# Design review: a minibinder against ubiquitin-conjugating enzyme E2 J2

Target, ubiquitin-conjugating enzyme E2 J2: MTNCASKTAARRLHLEYTKLLCEPVPYVTAHPLPSDILEWHFAVRGPEKTPLEGGVYHGKLRFPADFPFSPPSIFLITPNGRFQCNTRLCLSISDFHPESWNPSWSLSSILTGLLSFMVDETPTLGSLDTTADQKQKLARESVRFNLEDNVFCELFPDVVKESRAQLALDGVKGDNQ

Starting binder, 63 residues: MSEEEKKKIYEKEVKIEIADGRANGVSIEKIIRYYETAKKYSSSNPKEKANYELALKIAKSLQ

Co-folded model of the target and the binder:
Amino acid sequence: MTNCASKTAARRLHLEYTKLLCEPVPYVTAHPLPSDILEWHFAVRGPEKTPLEGGVYHGKLRFPADFPFSPPSIFLITPNGRFQCNTRLCLSISDFHPESWNPSWSLSSILTGLLSFMVDETPTLGSLDTTADQKQKLARESVRFNLEDNVFCELFPDVVKESRAQLALDGVKGDNQ
Amino acid sequence: MSEEEKKKIYEKEVKIEIADGRANGVSIEKIIRYYETAKKYSSSNPKEKANYELALKIAKSLQ
Repeated sequence: MTNCASKTAARRLHLEYTKLLCEPVPYVTAHPLPSDILEWHFAVRGPEKTPLEGGVYHGKLRFPADFPFSPPSIFLITPNGRFQCNTRLCLSISDFHPESWNPSWSLSSILTGLLSFMVDETPTLGSLDTTADQKQKLARESVRFNLEDNVFCELFPDVVKESRAQLALDGVKGDNQ
Repeated sequence: MSEEEKKKIYEKEVKIEIADGRANGVSIEKIIRYYETAKKYSSSNPKEKANYELALKIAKSLQ
């Protein structure tokens, strides 16, 4: 039985959610599933002047039942050109490198590190070798991709509203090409 | 709430945290390593460091 949160894990993750609400991470929003505090979803906005600009990237964190003694696993869902989707990311902040786990890291620190890894171009296990143009194409496609995901739409209604407004605007600009 | 009361609350929470970890198969050695690492990386926060020192002491008493 690996899907039930301990009291400790649930308590720590509820505290982390409160911290995120009080001090939001730039470019990143995150929310636990209402039905499972161990599964969190996030939406990363691609920063300006990066290959990811204009994109919105949905992913998830899977916390172990023994959190905080073990780190979470991290997955990207939205095609992004930087990392393989639906595969555990090989990052120093994830369960792929438990020897690097720093138990003093807040969830905000983990999400900030994720953003940093996404905008960096250093190859890692599970990274993709794509051009900036390919990443930009995926950034434009990401918005529509996310709107087809029921979990994304349920958890991030403000992002959904912004995304639909963006698509309406982009459709007008792009119709003649 | 006094500092002594806050300390007692923290001690209780640590004991629960350790018990939950052990119930989930986390070895006492891994729990000790967790608190040692947390203490090491709290050097800029004296209150947090003192809390992890206390947590470490409690965990080591259970070896």

The site spans three stretches of the target: Asn3 to Arg11, running from loop into helix; the loop from Ala65 to Ser70; and Glu99 to Trp105, running from helix into loop. The starting binder's first helix reaches the first stretch, its second helix reaches the last, and both touch target Phe69. All structures here are modeled, and the binding outcomes are predicted from those models, not measured.

## 1. Binder position 41

Scoring of methionine in place of Tyr41 puts its predicted binding below the running best, here the starting binder. The tyrosine, on the second helix, rests against target Asn102. With methionine, the binder cannot be placed reliably, so contacts offer no explanation.

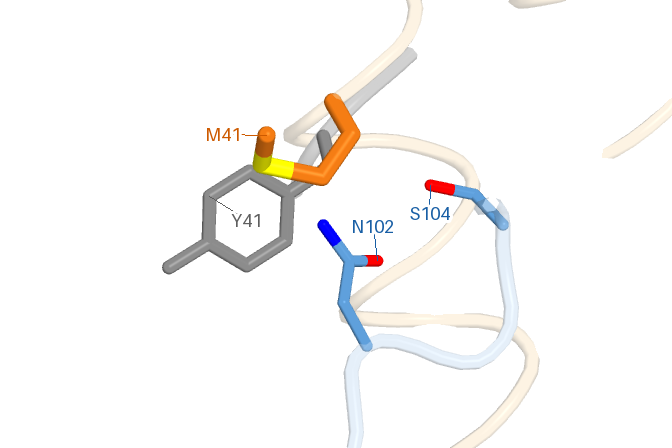
Methionine in place of Tyr41 near target Asn102 and Ser104, with the old side chain gray, the new one orange and target residues blue. Dashes in these pictures mark polar contacts in a single prediction; the discussion ignores those that don't recur across predictions.

## 2. Binder position 34

Following substitution of tryptophan for Tyr34, the modeled complex is less stable. This second-helix tyrosine lies against target Pro68, Phe69 and Pro103, rings that suit an aromatic partner. The larger indole may fit poorly, though the model is too uncertain to show it.

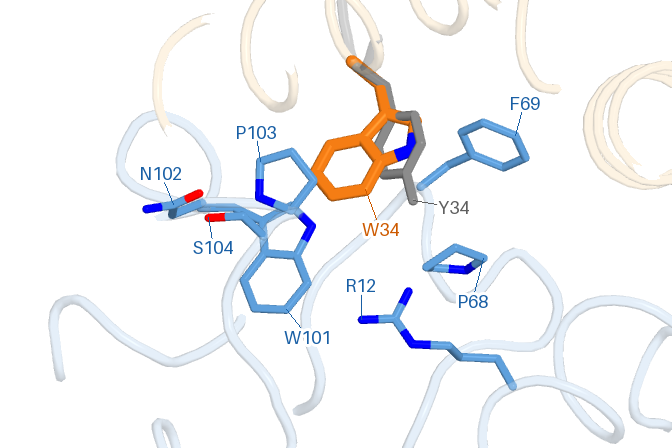
Tryptophan in place of Tyr34, overlaid on the earlier pose near target Pro68, Phe69 and Pro103.

## 3. Binder positions 16, 24 and 37

Glutamate in place of Ile16, arginine in place of Asn24 and glutamine in place of Thr37 are predicted to make a far tighter binder. On the first helix, Ile16 only grazes target Thr8, whereas glutamate forms a salt bridge with target Arg11, taking over from binder Glu13. Asn24 hardly reaches the target, but the longer arginine hydrogen-bonds to the backbone of target Thr2 and Cys4. Gln37, on the second helix, preserves contact with target Pro103.

Binder Glu17 also gains target Pro68, and binder Lys30 forms a salt bridge with target Asp66. The added polar contacts plausibly help, but no single substitution can be credited. This design becomes the running best.

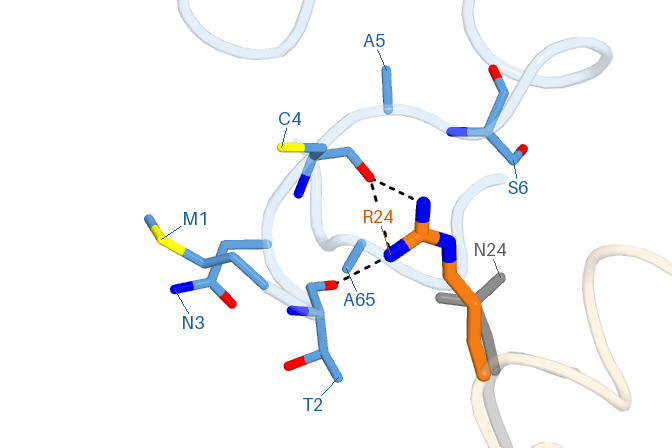
Arginine in place of Asn24, with target Met1 through Ser6 and Ala65.

## 4. Binder positions 35 and 37

Scoring of phenylalanine in place of Tyr35 with lysine in place of Gln37 puts predicted binding below the running best. Tyr35, on the second helix, brushes target Phe69, while phenylalanine makes no lasting contact. Lys37 retains target Pro103 and adds a hydrogen bond to the backbone of target Glu99. That bond brings no net benefit, and either substitution could be responsible.

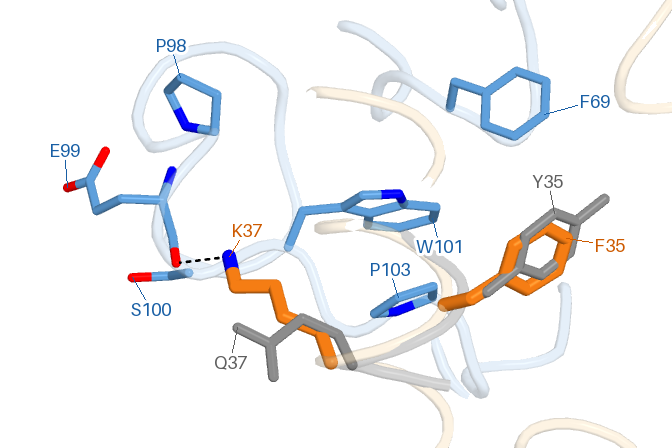
Phenylalanine in place of Tyr35 and lysine in place of Gln37, with target Phe69, Glu99 and Pro103.

## 5. Binder position 30

With tyrosine in place of Lys30, the modeled complex is far less stable. The lysine, on the second helix, pairs with target Asp66 and hydrogen-bonds to target Ser70. Tyrosine instead leans on target Phe69 and bonds to its backbone. A neutral ring probably cannot make up for the lost charge pair and serine bond.

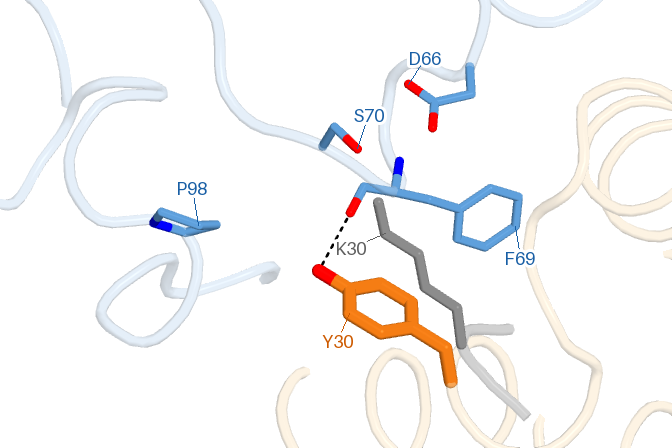
Tyrosine in place of Lys30, with target Asp66, Phe69 and Ser70.

## 6. Binder positions 41 and 48

Threonine in place of Tyr41 and aspartate in place of Glu48 are predicted to make a tighter binder. Threonine only skims target Asn102, and third-helix position 48 has no persistent target contact before or after. The gains lie nearby: binder Tyr34 reaches target Trp101 and Asn102, and binder Tyr35 reaches target Pro103. A smaller residue at 41 may let the helix settle against this loop, although its effect is not isolated. Both substitutions enter the running best.

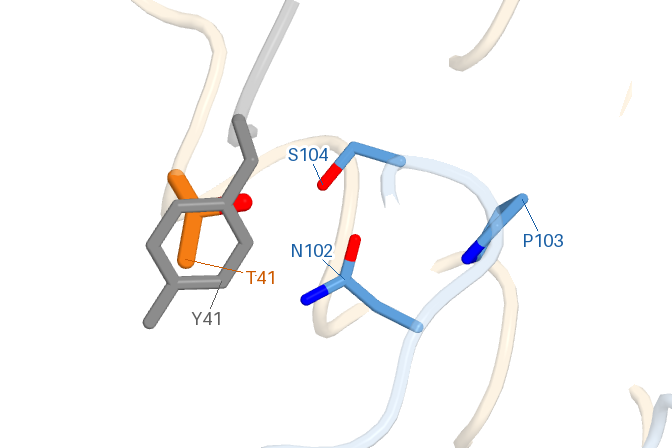
Threonine in place of Tyr41, with target Asn102, Pro103 and Ser104.

## 7. Binder positions 24 and 41

Scoring of asparagine in place of Arg24 with glutamate in place of Thr41 puts predicted binding far below the running best. Asparagine gives up arginine's hydrogen bonds to the backbone of target Thr2, Cys4 and Ala65. Glutamate presses against target Asn102, while binder Tyr34 loses that residue and binder Tyr35 loses target Pro103. Both ends of the interface seem to suffer.

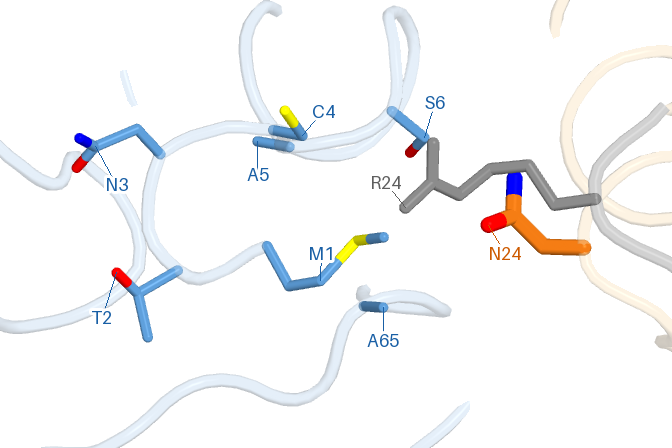
Asparagine in place of Arg24, with target Met1 through Ser6 and Ala65.

## 8. Binder position 38

Following substitution of glycine for Ala38, the modeled complex is more stable. Alanine, on the second helix, sits against target Asn102 and Pro103, which glycine scarcely contacts. Meanwhile binder Tyr35 gains target Phe69, and binder Tyr52, on the third helix, hydrogen-bonds to target Ser104. Glycine usually destabilizes a helix, but removing the methyl group may give the target loop room to nestle in. Gly38 joins the running best.

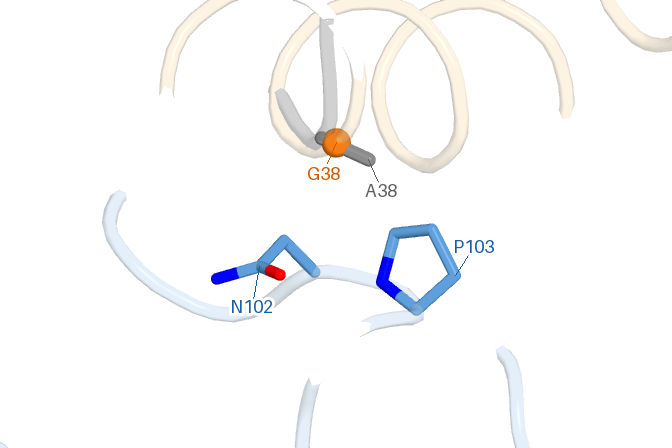
Glycine in place of Ala38, with target Asn102 and Pro103.

## 9. Binder positions 24 and 37

Lysine in place of Arg24 and aspartate in place of Gln37 are predicted to make a far looser binder. In the running best, Arg24 bonds to the backbone of target Cys4 and Ala65, and Gln37 meets target Ser100 and Asn102. No dependable binding arrangement emerges. Lysine keeps the charge but lacks arginine's broad hydrogen-bonding group, and aspartate adds negative charge near target Glu99; either might hurt.

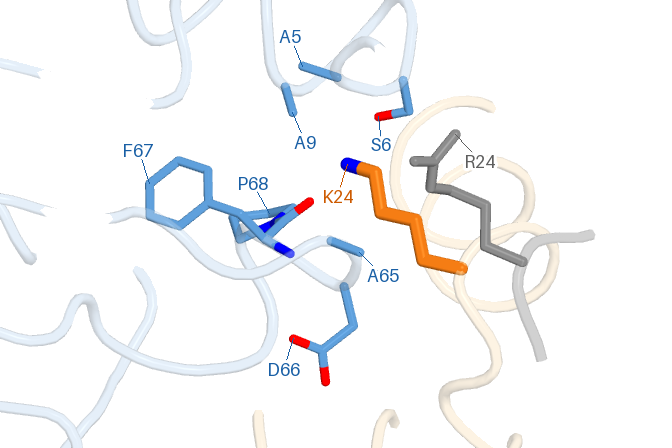
Lysine in place of Arg24, overlaid on the earlier pose near target Ser6, Ala65 and Asp66.

## 10. Binder positions 17, 31 and 37

Scoring of methionine in place of Glu17, leucine in place of Ile31 and phenylalanine in place of Gln37 puts predicted binding far below the running best. Binder Glu17 and Ile31 flank target Phe69 from separate helices, and Gln37 faces polar target residues. The more hydrophobic design has no trustworthy placement, leaving the cause unresolved.

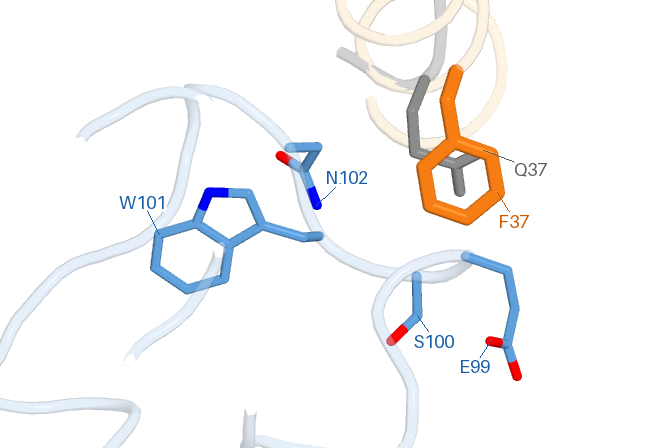
Phenylalanine in place of Gln37, overlaid on the earlier pose near target Glu99 through Asn102.

## 11. Binder position 34

With isoleucine in place of Tyr34, the modeled complex is far less stable. Tyrosine now spans target Pro68, Phe69 and Trp101 through Pro103, and hydrogen-bonds to target Trp105. Isoleucine retains only Phe69 and Pro103, and neighboring binder Tyr35 and Gln37 also lose contacts. With tryptophan also unfavorable, the position appears to need tyrosine's particular shape and perhaps its hydroxyl.

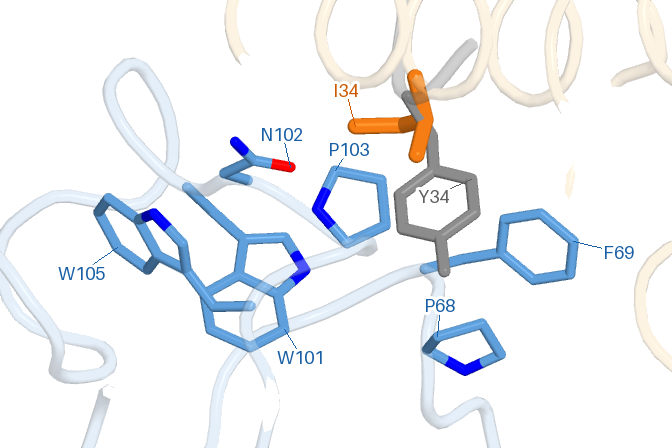
Isoleucine in place of Tyr34, with target Pro68, Phe69, Pro103 and Trp105.

## 12. Binder position 35

Histidine in place of Tyr35 is predicted to make a far looser binder. Tyrosine bridges target Phe69 and Pro103. A smaller, more polar ring may cover these nonpolar surfaces poorly, but the binder's position is too uncertain to confirm this.

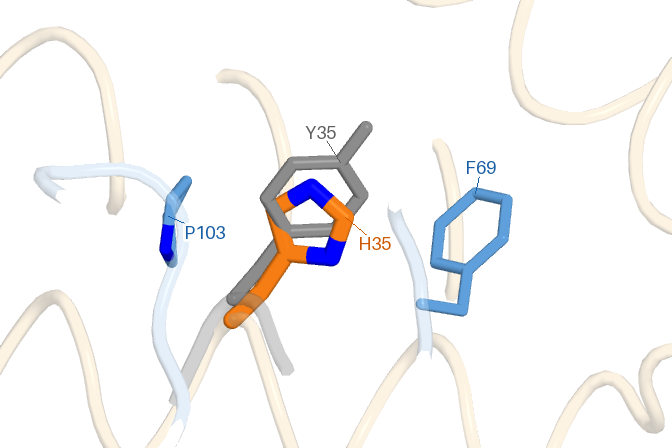
Histidine in place of Tyr35, overlaid on the earlier pose near target Phe69 and Pro103.

## 13. Binder position 35

Scoring of tryptophan in place of Tyr35 puts predicted binding far below the running best. The binder shifts, and tryptophan holds neither target Phe69 nor Pro103. Binder Glu17 loses target Pro68 and Phe69, and binder Tyr34 loses its bond to target Trp105. Since smaller and larger rings both fare badly, a close fit probably matters more than aromaticity.

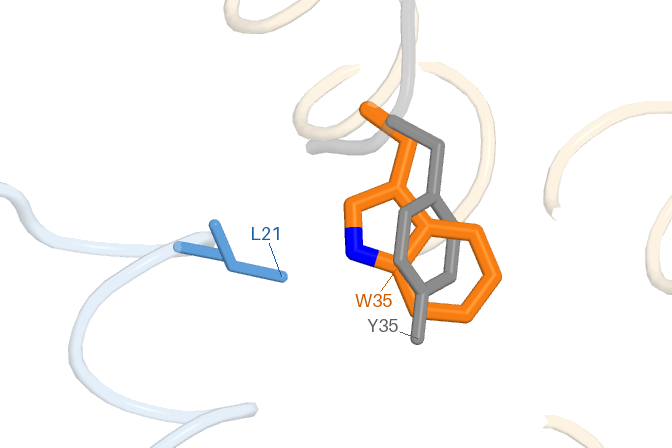
Tryptophan in place of Tyr35, with the old binder overlaid on the new pose and target Leu21 drawn.

## 14. Binder positions 24, 30 and 31

With tryptophan in place of Arg24, leucine in place of Lys30 and methionine in place of Ile31, the modeled complex is far less stable. The design has no reliable bound position. It removes the arginine that grips the target backbone and the lysine paired with target Asp66, while altering a neighbor of target Phe69. Any of these could contribute.

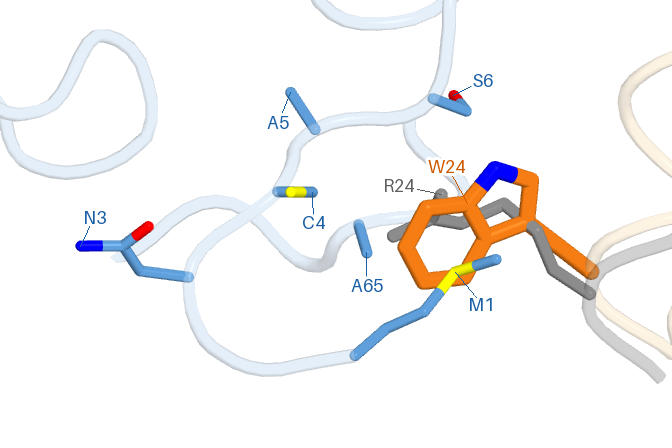
Tryptophan in place of Arg24, with target Cys4, Ser6 and Ala65.

## 15. Binder positions 34 and 35

Tryptophan in place of Tyr34 and valine in place of Tyr35 are predicted to make a far looser binder. The binder moves: Trp34 leaves target Pro68 and Phe69 and makes backbone hydrogen bonds with target Asn102 and Ser104, while Val35 merely brushes Ser104. Binder Glu17 finds a salt bridge with target Arg12, but binder Asp20 loses its bond to the backbone of target Thr8. The new contacts apparently cannot replace the original fit.

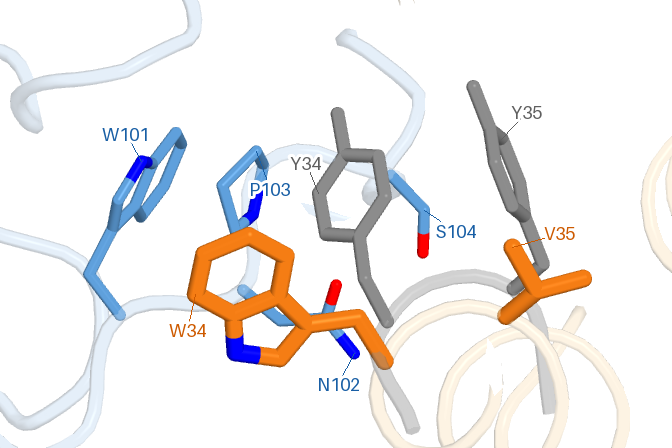
Tryptophan and valine in place of Tyr34 and Tyr35 near target Trp101 through Ser104, with the old binder overlaid on the new pose.

## 16. Binder positions 30 and 35

Scoring of arginine in place of Lys30 with tryptophan in place of Tyr35 puts predicted binding far below the running best. The model cannot settle on an interface. Arginine could in principle still pair with target Asp66, and tryptophan alone is already very unfavorable, so this says little about arginine.

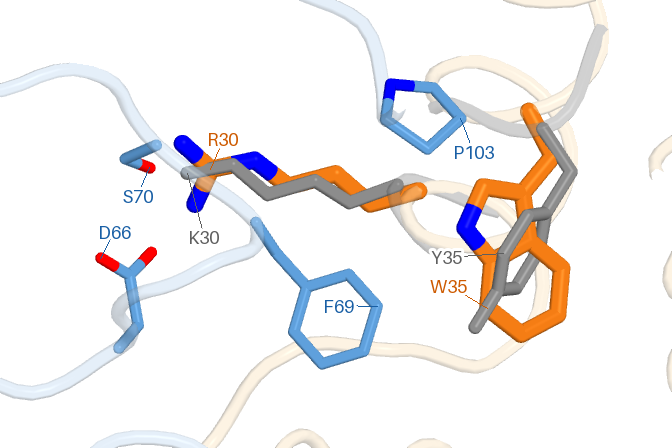
Arginine in place of Lys30 and tryptophan in place of Tyr35, overlaid on the earlier pose near target Asp66, Phe69, Ser70 and Pro103.

## 17. Binder positions 24, 34 and 37

With leucine in place of Arg24, phenylalanine in place of Tyr34 and isoleucine in place of Gln37, the modeled complex is far less stable. Leucine touches target Ala65 and Asp66 but loses the backbone bonds. Phenylalanine keeps most ring contacts but cannot bond to target Trp105, and isoleucine trades target Ser100 for Pro103. Binder Lys30's salt bridge and binder Tyr52's hydrogen bond also disappear. These combined polar losses plausibly explain the drop.

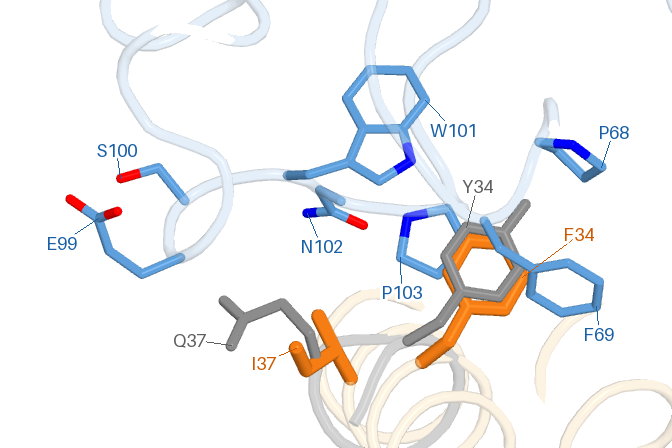
Phenylalanine in place of Tyr34 and isoleucine in place of Gln37, with target Phe69, Ser100, Asn102 and Pro103.

## What the predictions favor

The best overall is design 8, carrying Glu16, Arg24, Gln37, Gly38, Thr41 and Asp48. It has a confidently modeled interface and is predicted to bind far better than the start.

Final binder: MSEEEKKKIYEKEVKEEIADGRARGVSIEKIIRYYEQGKKTSSSNPKDKANYELALKIAKSLQ

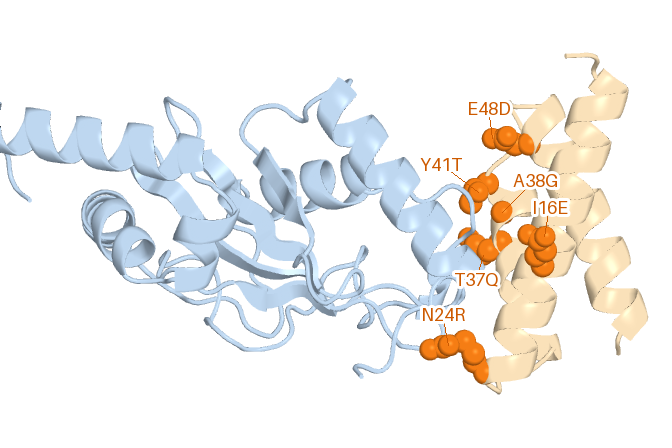
The final complex, with the target pale blue, the binder pale orange and side chains that differ from the start as orange spheres.

The predictions favor tyrosines at binder positions 34 and 35, covering target Phe69 and Pro103, with Tyr34 also bonding to target Trp105. Binder Glu17, Val26 and Ile31 complete the surround of Phe69.

Around this center they favor matched polar groups on the binder: Lys30 for target Asp66 and Ser70, Arg24 for the backbone of target Cys4 and Ala65, Glu16 for target Arg11, Asp20 for target Thr8, and Tyr52 for target Ser104. Lys30 has the most direct support, since Glu16 and Arg24 are tested only in combinations and Asp20 and Tyr52 are never varied.

Beside target Asn102, they favor glycine at binder position 38 and, more tentatively, glutamine at 37 and a small threonine at 41. They disfavor resizing either central tyrosine, removing the charge at 30, and trading the polar side chains at the rim for hydrophobic ones.